The target is a DSBA-like thioredoxin domain-containing protein from Candidatus Marsarchaeota group 2.

Target sequence: MVIQPMARVSLPSVVVVHYVDPVCPWGLGVERVVDELKGIYRDRLGVEYRVCVAVDDIDQWMQRYGFDSKSIVDFHKKISSLMGVSFDPEFIFKIGLNTSRPACRALKAAQRQDELKASKYFRRMLKAFLIDVRPYNQDNIFAIAREAGLDDQKLSRDVNSKSVEEELNKDMEEREKIGASFQDIVISTAEGRSERVSGIFQVDSIVEIIDRLLPGLHKYTQGARLGVGQ

Starting nanobody sequence: QVKLQQSGGGLVQPGGSLRLSCAASESISGVYIMGWYRQAPGNQRELVATITSGGTTDYADSVKGRFTISRDNAKNTVYLQMNNLEPGDTAVYYCNLEMFKDYPPPDDYWGQGTQVTVSS

Modelled complex:
């Protein structure tokens, strides 16, 4: 019998929290920056996701904000330009979006299985619905989970559970309390200092903020020659 | 409420230059688009130039190569440098700010307007 020793994992020096919905376009731009940050900070950066429903009822959402077919397409084109990321500005209609809640529940349930696979699942849903315009339905939500390496049978058992509902509600309450938006990240240190950063899609600007919170963190990682025998 | 205070403008001969300024009453953070629109009497406002919070610029075809939009973040101010002015550039120029909060439509702010007149 071979016992694999548990590797001792250092706690990250800085944690980035992103408030996400699998069909919200802001996620495309924020996730690109998060990927760049992971490249710079590696294991010194933790990334956490809070799952929040962006569109609980498409008809009520459009009516509340005065959207019609043309104005929502124009709005999506502006978002695409602001992020520097392309997606189908008509995706809402092409995929048949009625509510993002099922995808949000599935993502929340996926986090119970494996956080890294759940983050992959989130990104795959963004691509599938916003770029590839795959139909938005429960079969495809679970198929994308399987493509991300998740157990889709366990997912289907969990998505409607009361505990997933409570965890989703907790995430939404947290977002509301701090006033975070879908284009935000919250940068936190172990000492409890934090800063909410809105709509910065250039990684160098975020590196400057992290340097203010933890002076020299990226320089320690980059300037200390990675790969010195450890 | 953000207020946009415009300055610059005036009367200029064809081929001349003007610089318009638009100062926000407070620091602007987050995701936004600032820009300039113009309106001649009896016409709808038309887009002239925009600059995003990320620094990306865009121009109407009629002004490309002649107008330059720029931003000074320390002063919360956007500028429109207008060169080689033509009589067709005569209009009231309006500064605009769209602040994108979350997924709903942006908050929309307008300056008071600045007259630009290019004498024929």
């Amino acid at each position: 019998m071979v016992i694999q020793p548990m590797a001792r994992v250092s706690l990250p020096s800085v944690v980035v929290v992103h408030y996400v919905d699998p069909v919200c376009p802001w996620g495309l731009g924020v996730e690109r920056v998060v990927d760049e940050l992971k490249g710079i900070y590696r294991d010194r950066l933790g990334v956490e996701y809070r799952v929040c429903v962006a569109v609980d009822d498409i008809d009520q959402w459009m009516q509340r904000y005065g959207f019609d077919s043309k104005s929502i397409v124009d709005f999506h084109k502006k978002i695409s330009s602001l992020m520097g990321v392309s997606f189908d500005p008509e995706f809402i209609f092409k995929i048949g979006l009625n509510t993002s809640r099922p995808a949000c529940r599935a993502l929340k349930a996926a986090q119970r299985q494996d956080e890294l696979k759940a983050s992959k699942y989130f990104r795959r849903m963004l691509k599938a619905f916003l770029i590839d315009v795959r139909p938005y339905n429960q079969d495809n939500i679970f198929a994308i989970a399987r493509e991300a390496g998740l157990d889709d049978q366990k997912l289907s058992r969990d998505v409607n559970s009361k505990s997933v509902e409570e965890e989703l509600n907790k995430d939404m309450e947290e977002r509301e309390k701090i006033g975070a938006s879908f284009q935000d990240i919250v940068i936190s240190t172990a000492e409890g200092r934090s800063e909410r950063v809105s709509g910065i899609f250039q990684v160098d600007s975020i590196v400057e903020i992290i340097d203010r919170l933890l002076p020299g963190l990226h320089k320690y990682t980059q300037g200390a020659r990675l790969g010195v025998g450890q | 409420q953000v207020k946009l205070q415009q300055s610059g403008g005036g009367l200029v001969q064809p081929g001349g230059s003007l610089r318009l300024s638009c100062a926000a009453s407070e620091s602007i953070s987050g995701v936004y688009i600032m820009g300039w629109y113009r309106q001649a009497p009896g016409n709808q406002r038309e887009l002239v130039a925009t600059i995003t919070s990320g620094g990306t610029t865009d121009y109407a075809d009629s002004v490309k190569g002649r107008f330059t939009i720029s931003r000074d973040n320390a002063k919360n101010t956007v500028y429109l440098q207008m060169n080689n002015l033509e009589p067709g550039d005569t209009a009231v120029y309006y500064c605009n700010l769209e602040m994108f909060k979350d997924y709903p439509p942006p908050d929309d702010y307008w300056g008071q307007g600045t007259q630009v007149t290019v004498s024929s």

All structures and changes in binding described here were predicted by computation, not measured.

## Mutant 1: position 105

The first substitution was proline 105 to threonine, in the nanobody's CDR3 loop (numbering is sequential along each chain). The proline had rested against the target's Tyr65 and Phe67. Built from the starting design, this mutant was predicted to be much the weaker binder. It could not be placed reliably on the target, so its contacts were unknown. Proline restricts the backbone and sits well against aromatic rings, and threonine may have given up both advantages.

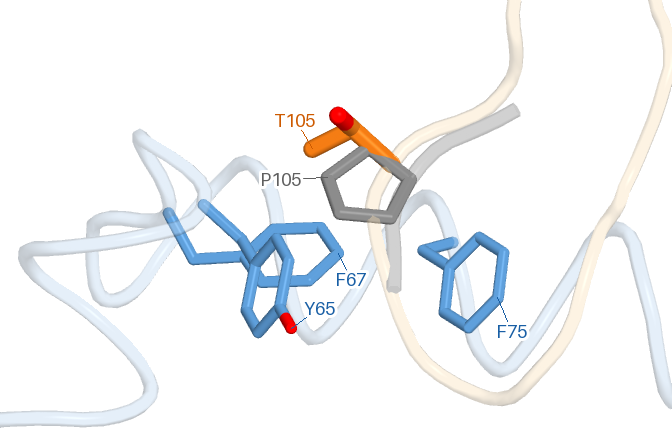
Proline 105 to threonine, with the old side chain in gray, the new one in orange, and the target's Tyr65, Phe67 and Phe75 in blue. Throughout, dashed lines are the polar contacts of just the one model drawn; some don't hold up in repeat predictions, and the text doesn't count them.

## Mutant 2: positions 98 and 100

This mutant combined glutamate 98 to tyrosine with phenylalanine 100 to leucine, both in CDR3. Glu98 had formed a salt bridge with the target's Lys78. Phe100 had lain against the target's Trp26, Phe75, Lys78 and Leu82, its backbone hydrogen-bonded to Gln183. With the pair in place, modelled binding dropped sharply. No dependable complex emerged, and the loss of the charge, the ring at 100, or both could have been responsible.

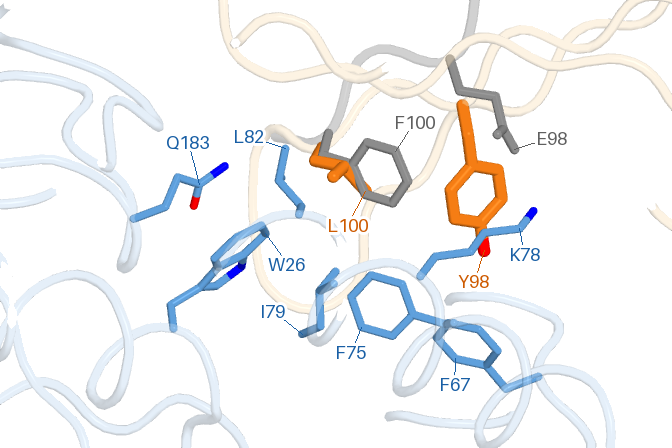
Glutamate 98 to tyrosine and phenylalanine 100 to leucine, near the target's Trp26, Phe75, Lys78 and Leu82.

## Mutant 3: valine at 100

Phenylalanine 100 to valine changed only the ring that lay among the target's Trp26, Phe75, Lys78 and Leu82. Incorporating it was expected to reduce affinity greatly. The binding geometry was uncertain, but valine was probably too short to span these helical residues.

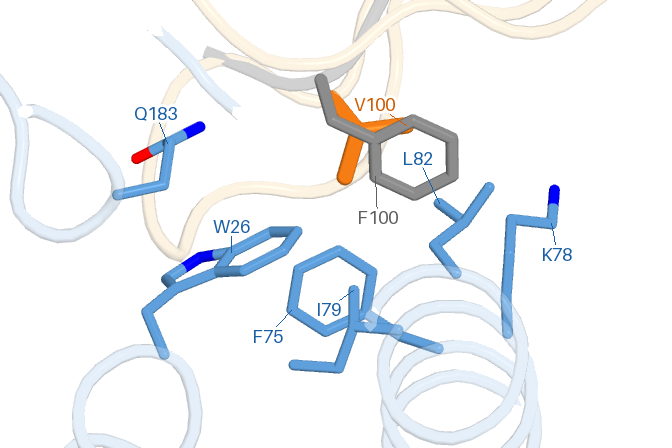
Phenylalanine 100 to valine, with the target's Trp26, Phe75, Ile79 and Leu82.

## Mutant 4: isoleucine at 100

Phenylalanine 100 to isoleucine offered the same patch a side chain one carbon larger than valine. Compared with the starting design, still the best so far, it was a far weaker binder in the prediction. It too lacked a reliable placement, and the extra carbon apparently could not replace a broad, flat ring.

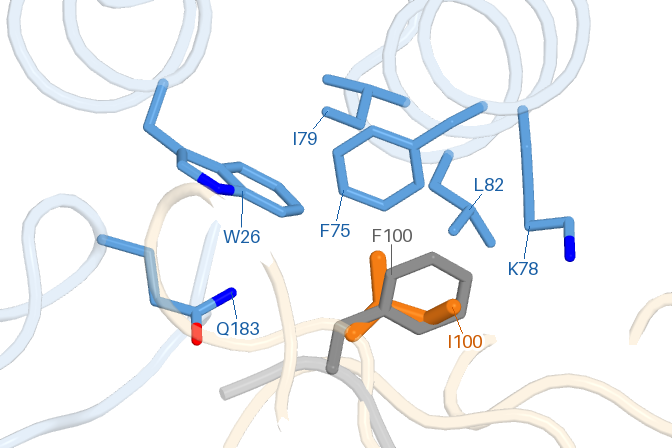
Phenylalanine 100 to isoleucine, beside the target's Trp26, Phe75, Lys78 and Leu82.

## Mutant 5: leucine at 100

Phenylalanine 100 to leucine was next made alone, again removing the ring beside the target's Trp26 and Phe75. Computed binding fell steeply, and the contacts could not be trusted. This substitution was therefore damaging even with the binder's Glu98 intact. Unlike valine and isoleucine, leucine does not branch next to the backbone, so the shared problem was more likely the loss of aromatic shape and size.

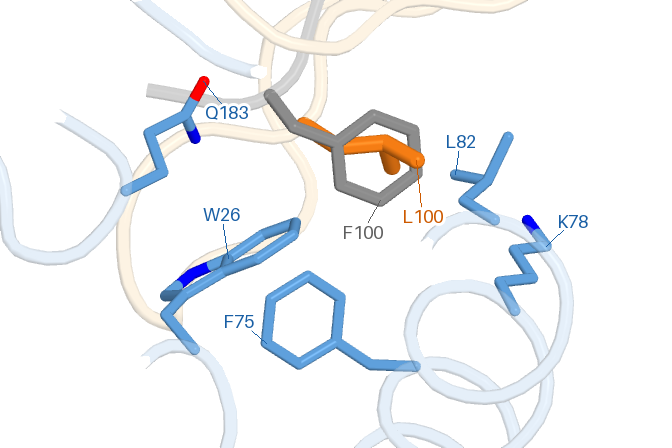
Phenylalanine 100 to leucine, with the target's Trp26, Phe75, Lys78, Leu82 and Gln183.

## Mutant 6: positions 100 and 101

Phenylalanine 100 to glutamine was paired with lysine 101 to glycine. Whereas Phe100 had sat against the largely hydrophobic patch, Lys101 had only grazed the target's Gln183. Together the substitutions were predicted to cut affinity severely. The model gave no credible arrangement of the complex. A polar amide may have suited the patch poorly, and glycine may have loosened the loop, but their effects could not be separated.

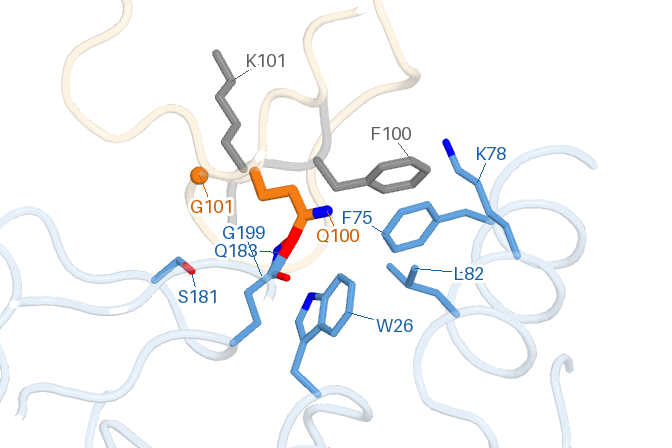
Phenylalanine 100 to glutamine and lysine 101 to glycine, near the target's Trp26, Phe75, Ser181 and Gln183.

## Mutant 7: position 33

Isoleucine 33 to proline altered a CDR1 residue that had leaned on the target's Lys78 and Leu82. The mutant was modelled as a much weaker binder than the starting design. Its position on the target was unresolved. Proline has less reach than isoleucine and no backbone amide hydrogen, so it may have disturbed both the contact and the local fold.

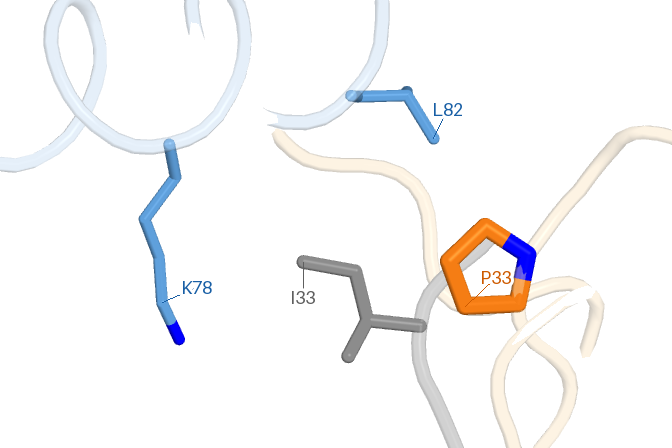
Isoleucine 33 to proline, beside the target's Lys78 and Leu82.

## Mutant 8: phenylalanine at 103

Tyrosine 103 to phenylalanine removed a hydroxyl group from CDR3. The tyrosine had contacted the target's Cys24, Pro25, Val55, Trp61, Phe75 and His76, with a hydrogen bond to His76. Predicted binding rose, and this mutant became the best design so far.

The new ring lay against the target's Ala54 and Trp61. The binder's Pro104 now met the target's Phe67 and Phe75, while both it and Pro105 left Tyr65. The backbone of the binder's Val31 also gained a hydrogen bond to the target's Gln183. The benefit may have come from this wider resettling, since the ring's own contacts did not explain it.

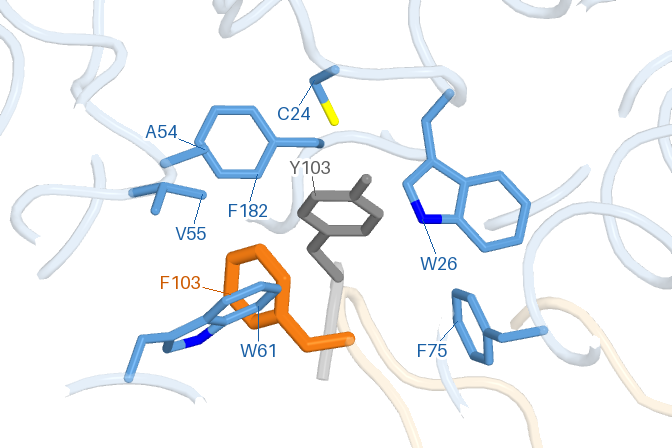
Tyrosine 103 to phenylalanine, among the target's Cys24, Ala54, Val55, Trp61 and Phe75.

## Mutant 9: position 32

With Phe103 carried forward, the next substitution was tyrosine 32 to glutamine, at a CDR1 position that had only brushed the target's Leu82. Introducing it was expected to lower affinity greatly. No reliable complex was obtained, and so slight a contact did not account for the loss. The tyrosine may instead have supported the nanobody's own loops.

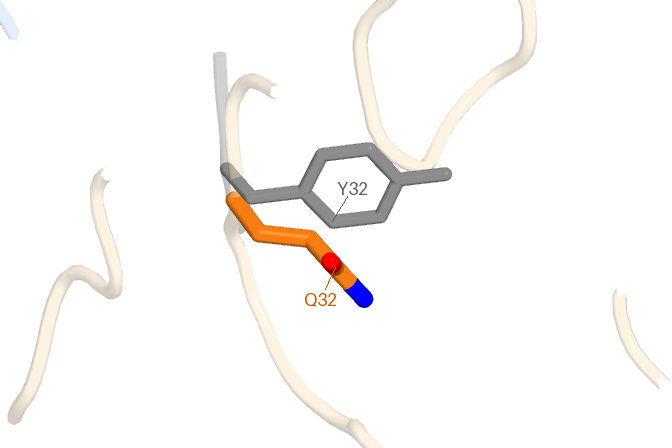
Tyrosine 32 to glutamine, with no target residue near enough to be drawn.

## Mutant 10: position 98

Glutamate 98 to lysine reversed the charge of the residue that had paired with the target's Lys78. Made from the best design so far, this mutant was computed to be by far the weaker binder. Although its contacts were uncertain, the likely cause was the replacement of a salt bridge with repulsion between lysines.

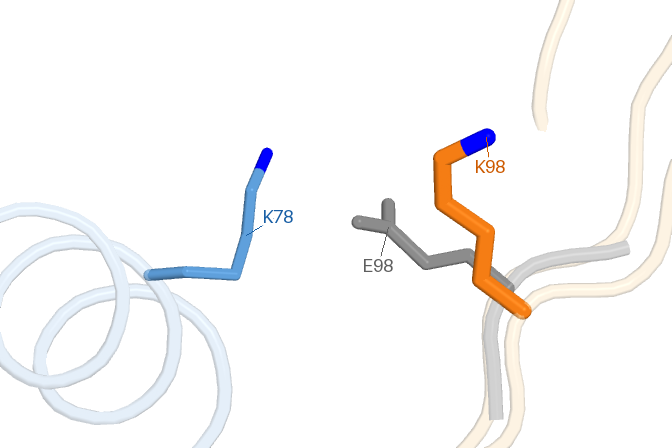
Glutamate 98 to lysine, beside the target's Lys78.

## Mutant 11: position 102

Aspartate 102 to arginine reversed another CDR3 charge. Asp102 had formed a salt bridge with the target's Arg175, touched Ser181 and Phe182, and hydrogen-bonded to the backbone of Phe182, while its own backbone bonded to Trp26. Binding dropped heavily in the model, which found no convincing placement. Arginine was probably repelled by the target's Arg175 and too long for a site that fitted a short carboxylate.

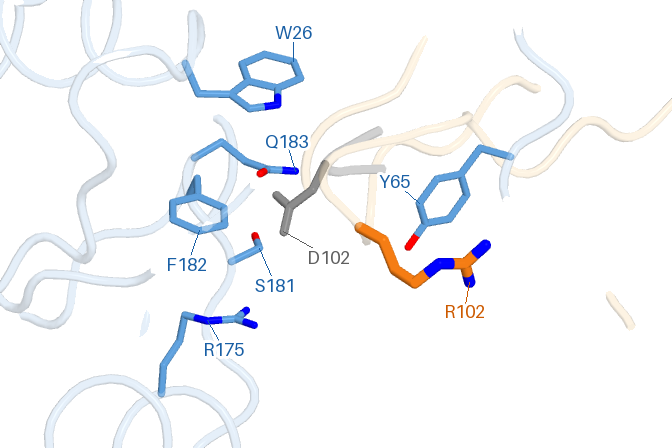
Aspartate 102 to arginine, with the target's Trp26, Arg175, Ser181 and Phe182.

## Mutant 12: positions 31 and 104

Valine 31 to aspartate in CDR1 came with proline 104 to arginine in CDR3. Val31 had touched the target's Trp26, Leu82, Gly199 and Phe201, its backbone bonded to Gln183. Pro104 had rested on the target's Phe67, Ile72 and Phe75. Incorporating both was predicted to boost affinity, and they joined Phe103 in the best design so far.

Asp31 left Trp26 but kept the other packing partners and used its side chain to hydrogen-bond to Gln183. Arg104 only skimmed the target's Tyr65 and Phe75. Elsewhere, the binder's Asp102 gained a backbone hydrogen bond to Gln183, and Phe103 reached the target's Cys24. Against this, the binder's Asp102 and Pro106 lost packing with Phe182 and Phe75 respectively, and its Lys101 approached the target's like-charged Arg196. Better bonding around Gln183 may have outweighed these costs, but neither substitution could be credited alone.

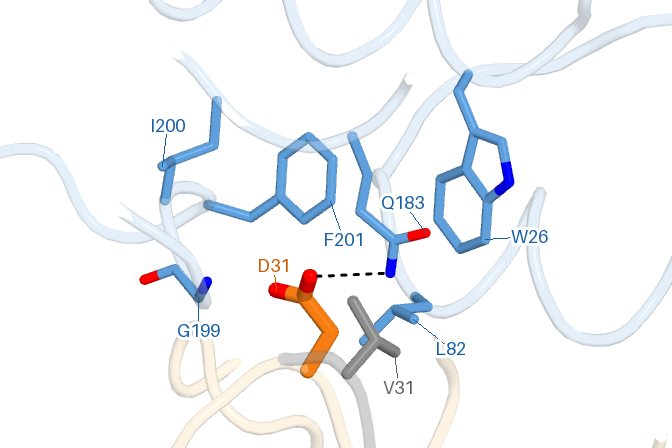
Valine 31 to aspartate, near the target's Trp26, Leu82, Gln183, Gly199 and Phe201.

## Mutant 13: tyrosine at 103

Phenylalanine 103 to tyrosine restored the original residue, now alongside Asp31 and Arg104. In this setting the phenylalanine had contacted the target's Cys24, Trp26, Ala54, Trp61, Tyr65, Phe75 and Phe182. Modelled binding rose, making this the best design so far.

Tyr103 recovered its original contacts, including the hydrogen bond to the target's His76, and added packing against Ile79 and a backbone hydrogen bond to Trp61. The binder's Pro105 again lay against Tyr65 and Phe67, and its Asp102 against Phe182, although Asp31 and Phe100 drew away from the target's Gly199 and Ile79 respectively. Because the opposite substitution had helped earlier, the preferred ring seemed to depend on its surroundings. Perhaps a loop without Pro104 could seat tyrosine better.

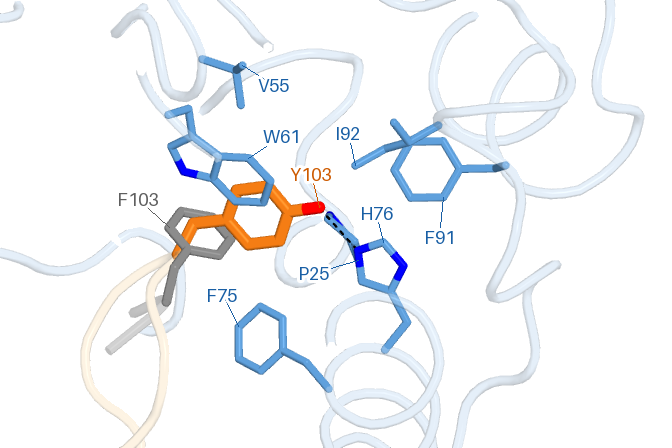
Phenylalanine 103 to tyrosine, among the target's Pro25, Val55, Trp61, Phe75 and His76.

## Mutant 14: positions 31 and 53

Aspartate 31 to valine was combined with serine 53 to asparagine in CDR2. Asp31 had touched the target's Leu82 and Phe201 and hydrogen-bonded to Gln183, while Ser53 had made only glancing contact with Leu82 and Gln202. Against the best design so far, this mutant was the weaker predicted binder and was not kept.

Val31 settled against the target's Trp26, Leu82, Gln183 and Gly199, and Asn53 hydrogen-bonded to the backbone of Gly199. The binder's Glu98 lost its packing against the target's Lys78. Losing the aspartate's hydrogen bond may have mattered, but the asparagine could also have been responsible.

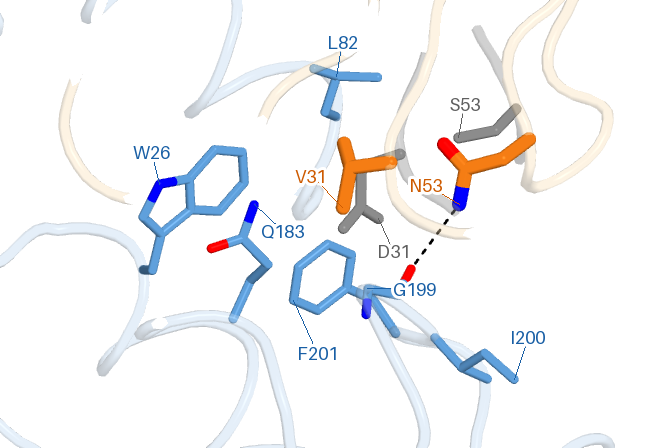
Aspartate 31 to valine and serine 53 to asparagine, near the target's Trp26, Leu82, Gln183 and Gly199.

## The final design

Mutant 13 was the best overall and was predicted to bind far better than the start, with a confidently modelled interface. Its net substitutions were valine 31 to aspartate and proline 104 to arginine.

Final sequence: QVKLQQSGGGLVQPGGSLRLSCAASESISGDYIMGWYRQAPGNQRELVATITSGGTTDYADSVKGRFTISRDNAKNTVYLQMNNLEPGDTAVYYCNLEMFKDYRPPDDYWGQGTQVTVSS

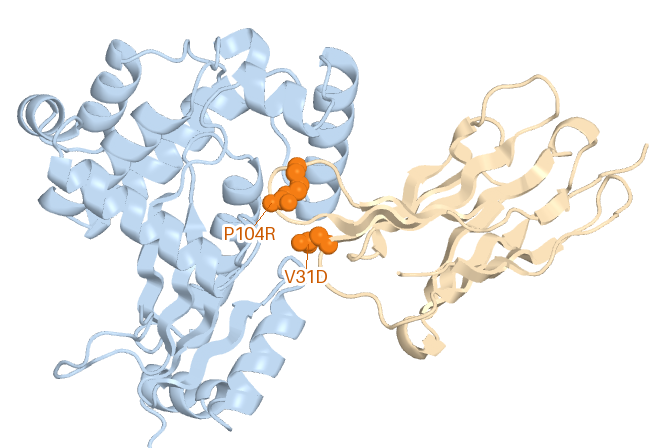
The whole final complex, with the target in pale blue, the binder in pale orange, and the changed side chains, Asp31 and Arg104, as orange spheres.

## What the target wanted from a binder

The predictions favored an interface carried mainly by CDR3, with aromatic rings at binder positions 100 and 103. Phenylalanine at 100 covered the target's Trp26, Phe75 and Leu82. At 103, either ring tried could lie against Trp61, with tyrosine preferred once Asp31 and Arg104 were present. Acidic side chains were favored at 98 and 102, opposite the target's Lys78 and Arg175, as was proline at 105, against Tyr65 and Phe67. In CDR1, the predictions favored keeping Tyr32 and Ile33, and placing aspartate at 31 near the target's Gln183, a gain seen only together with Arg104.

The changes to avoid, by these predictions, were aliphatic replacements at 100, positive charges at 98 or 102, proline at 33, threonine at 105 and glutamine at 32, even though position 32 scarcely met the target.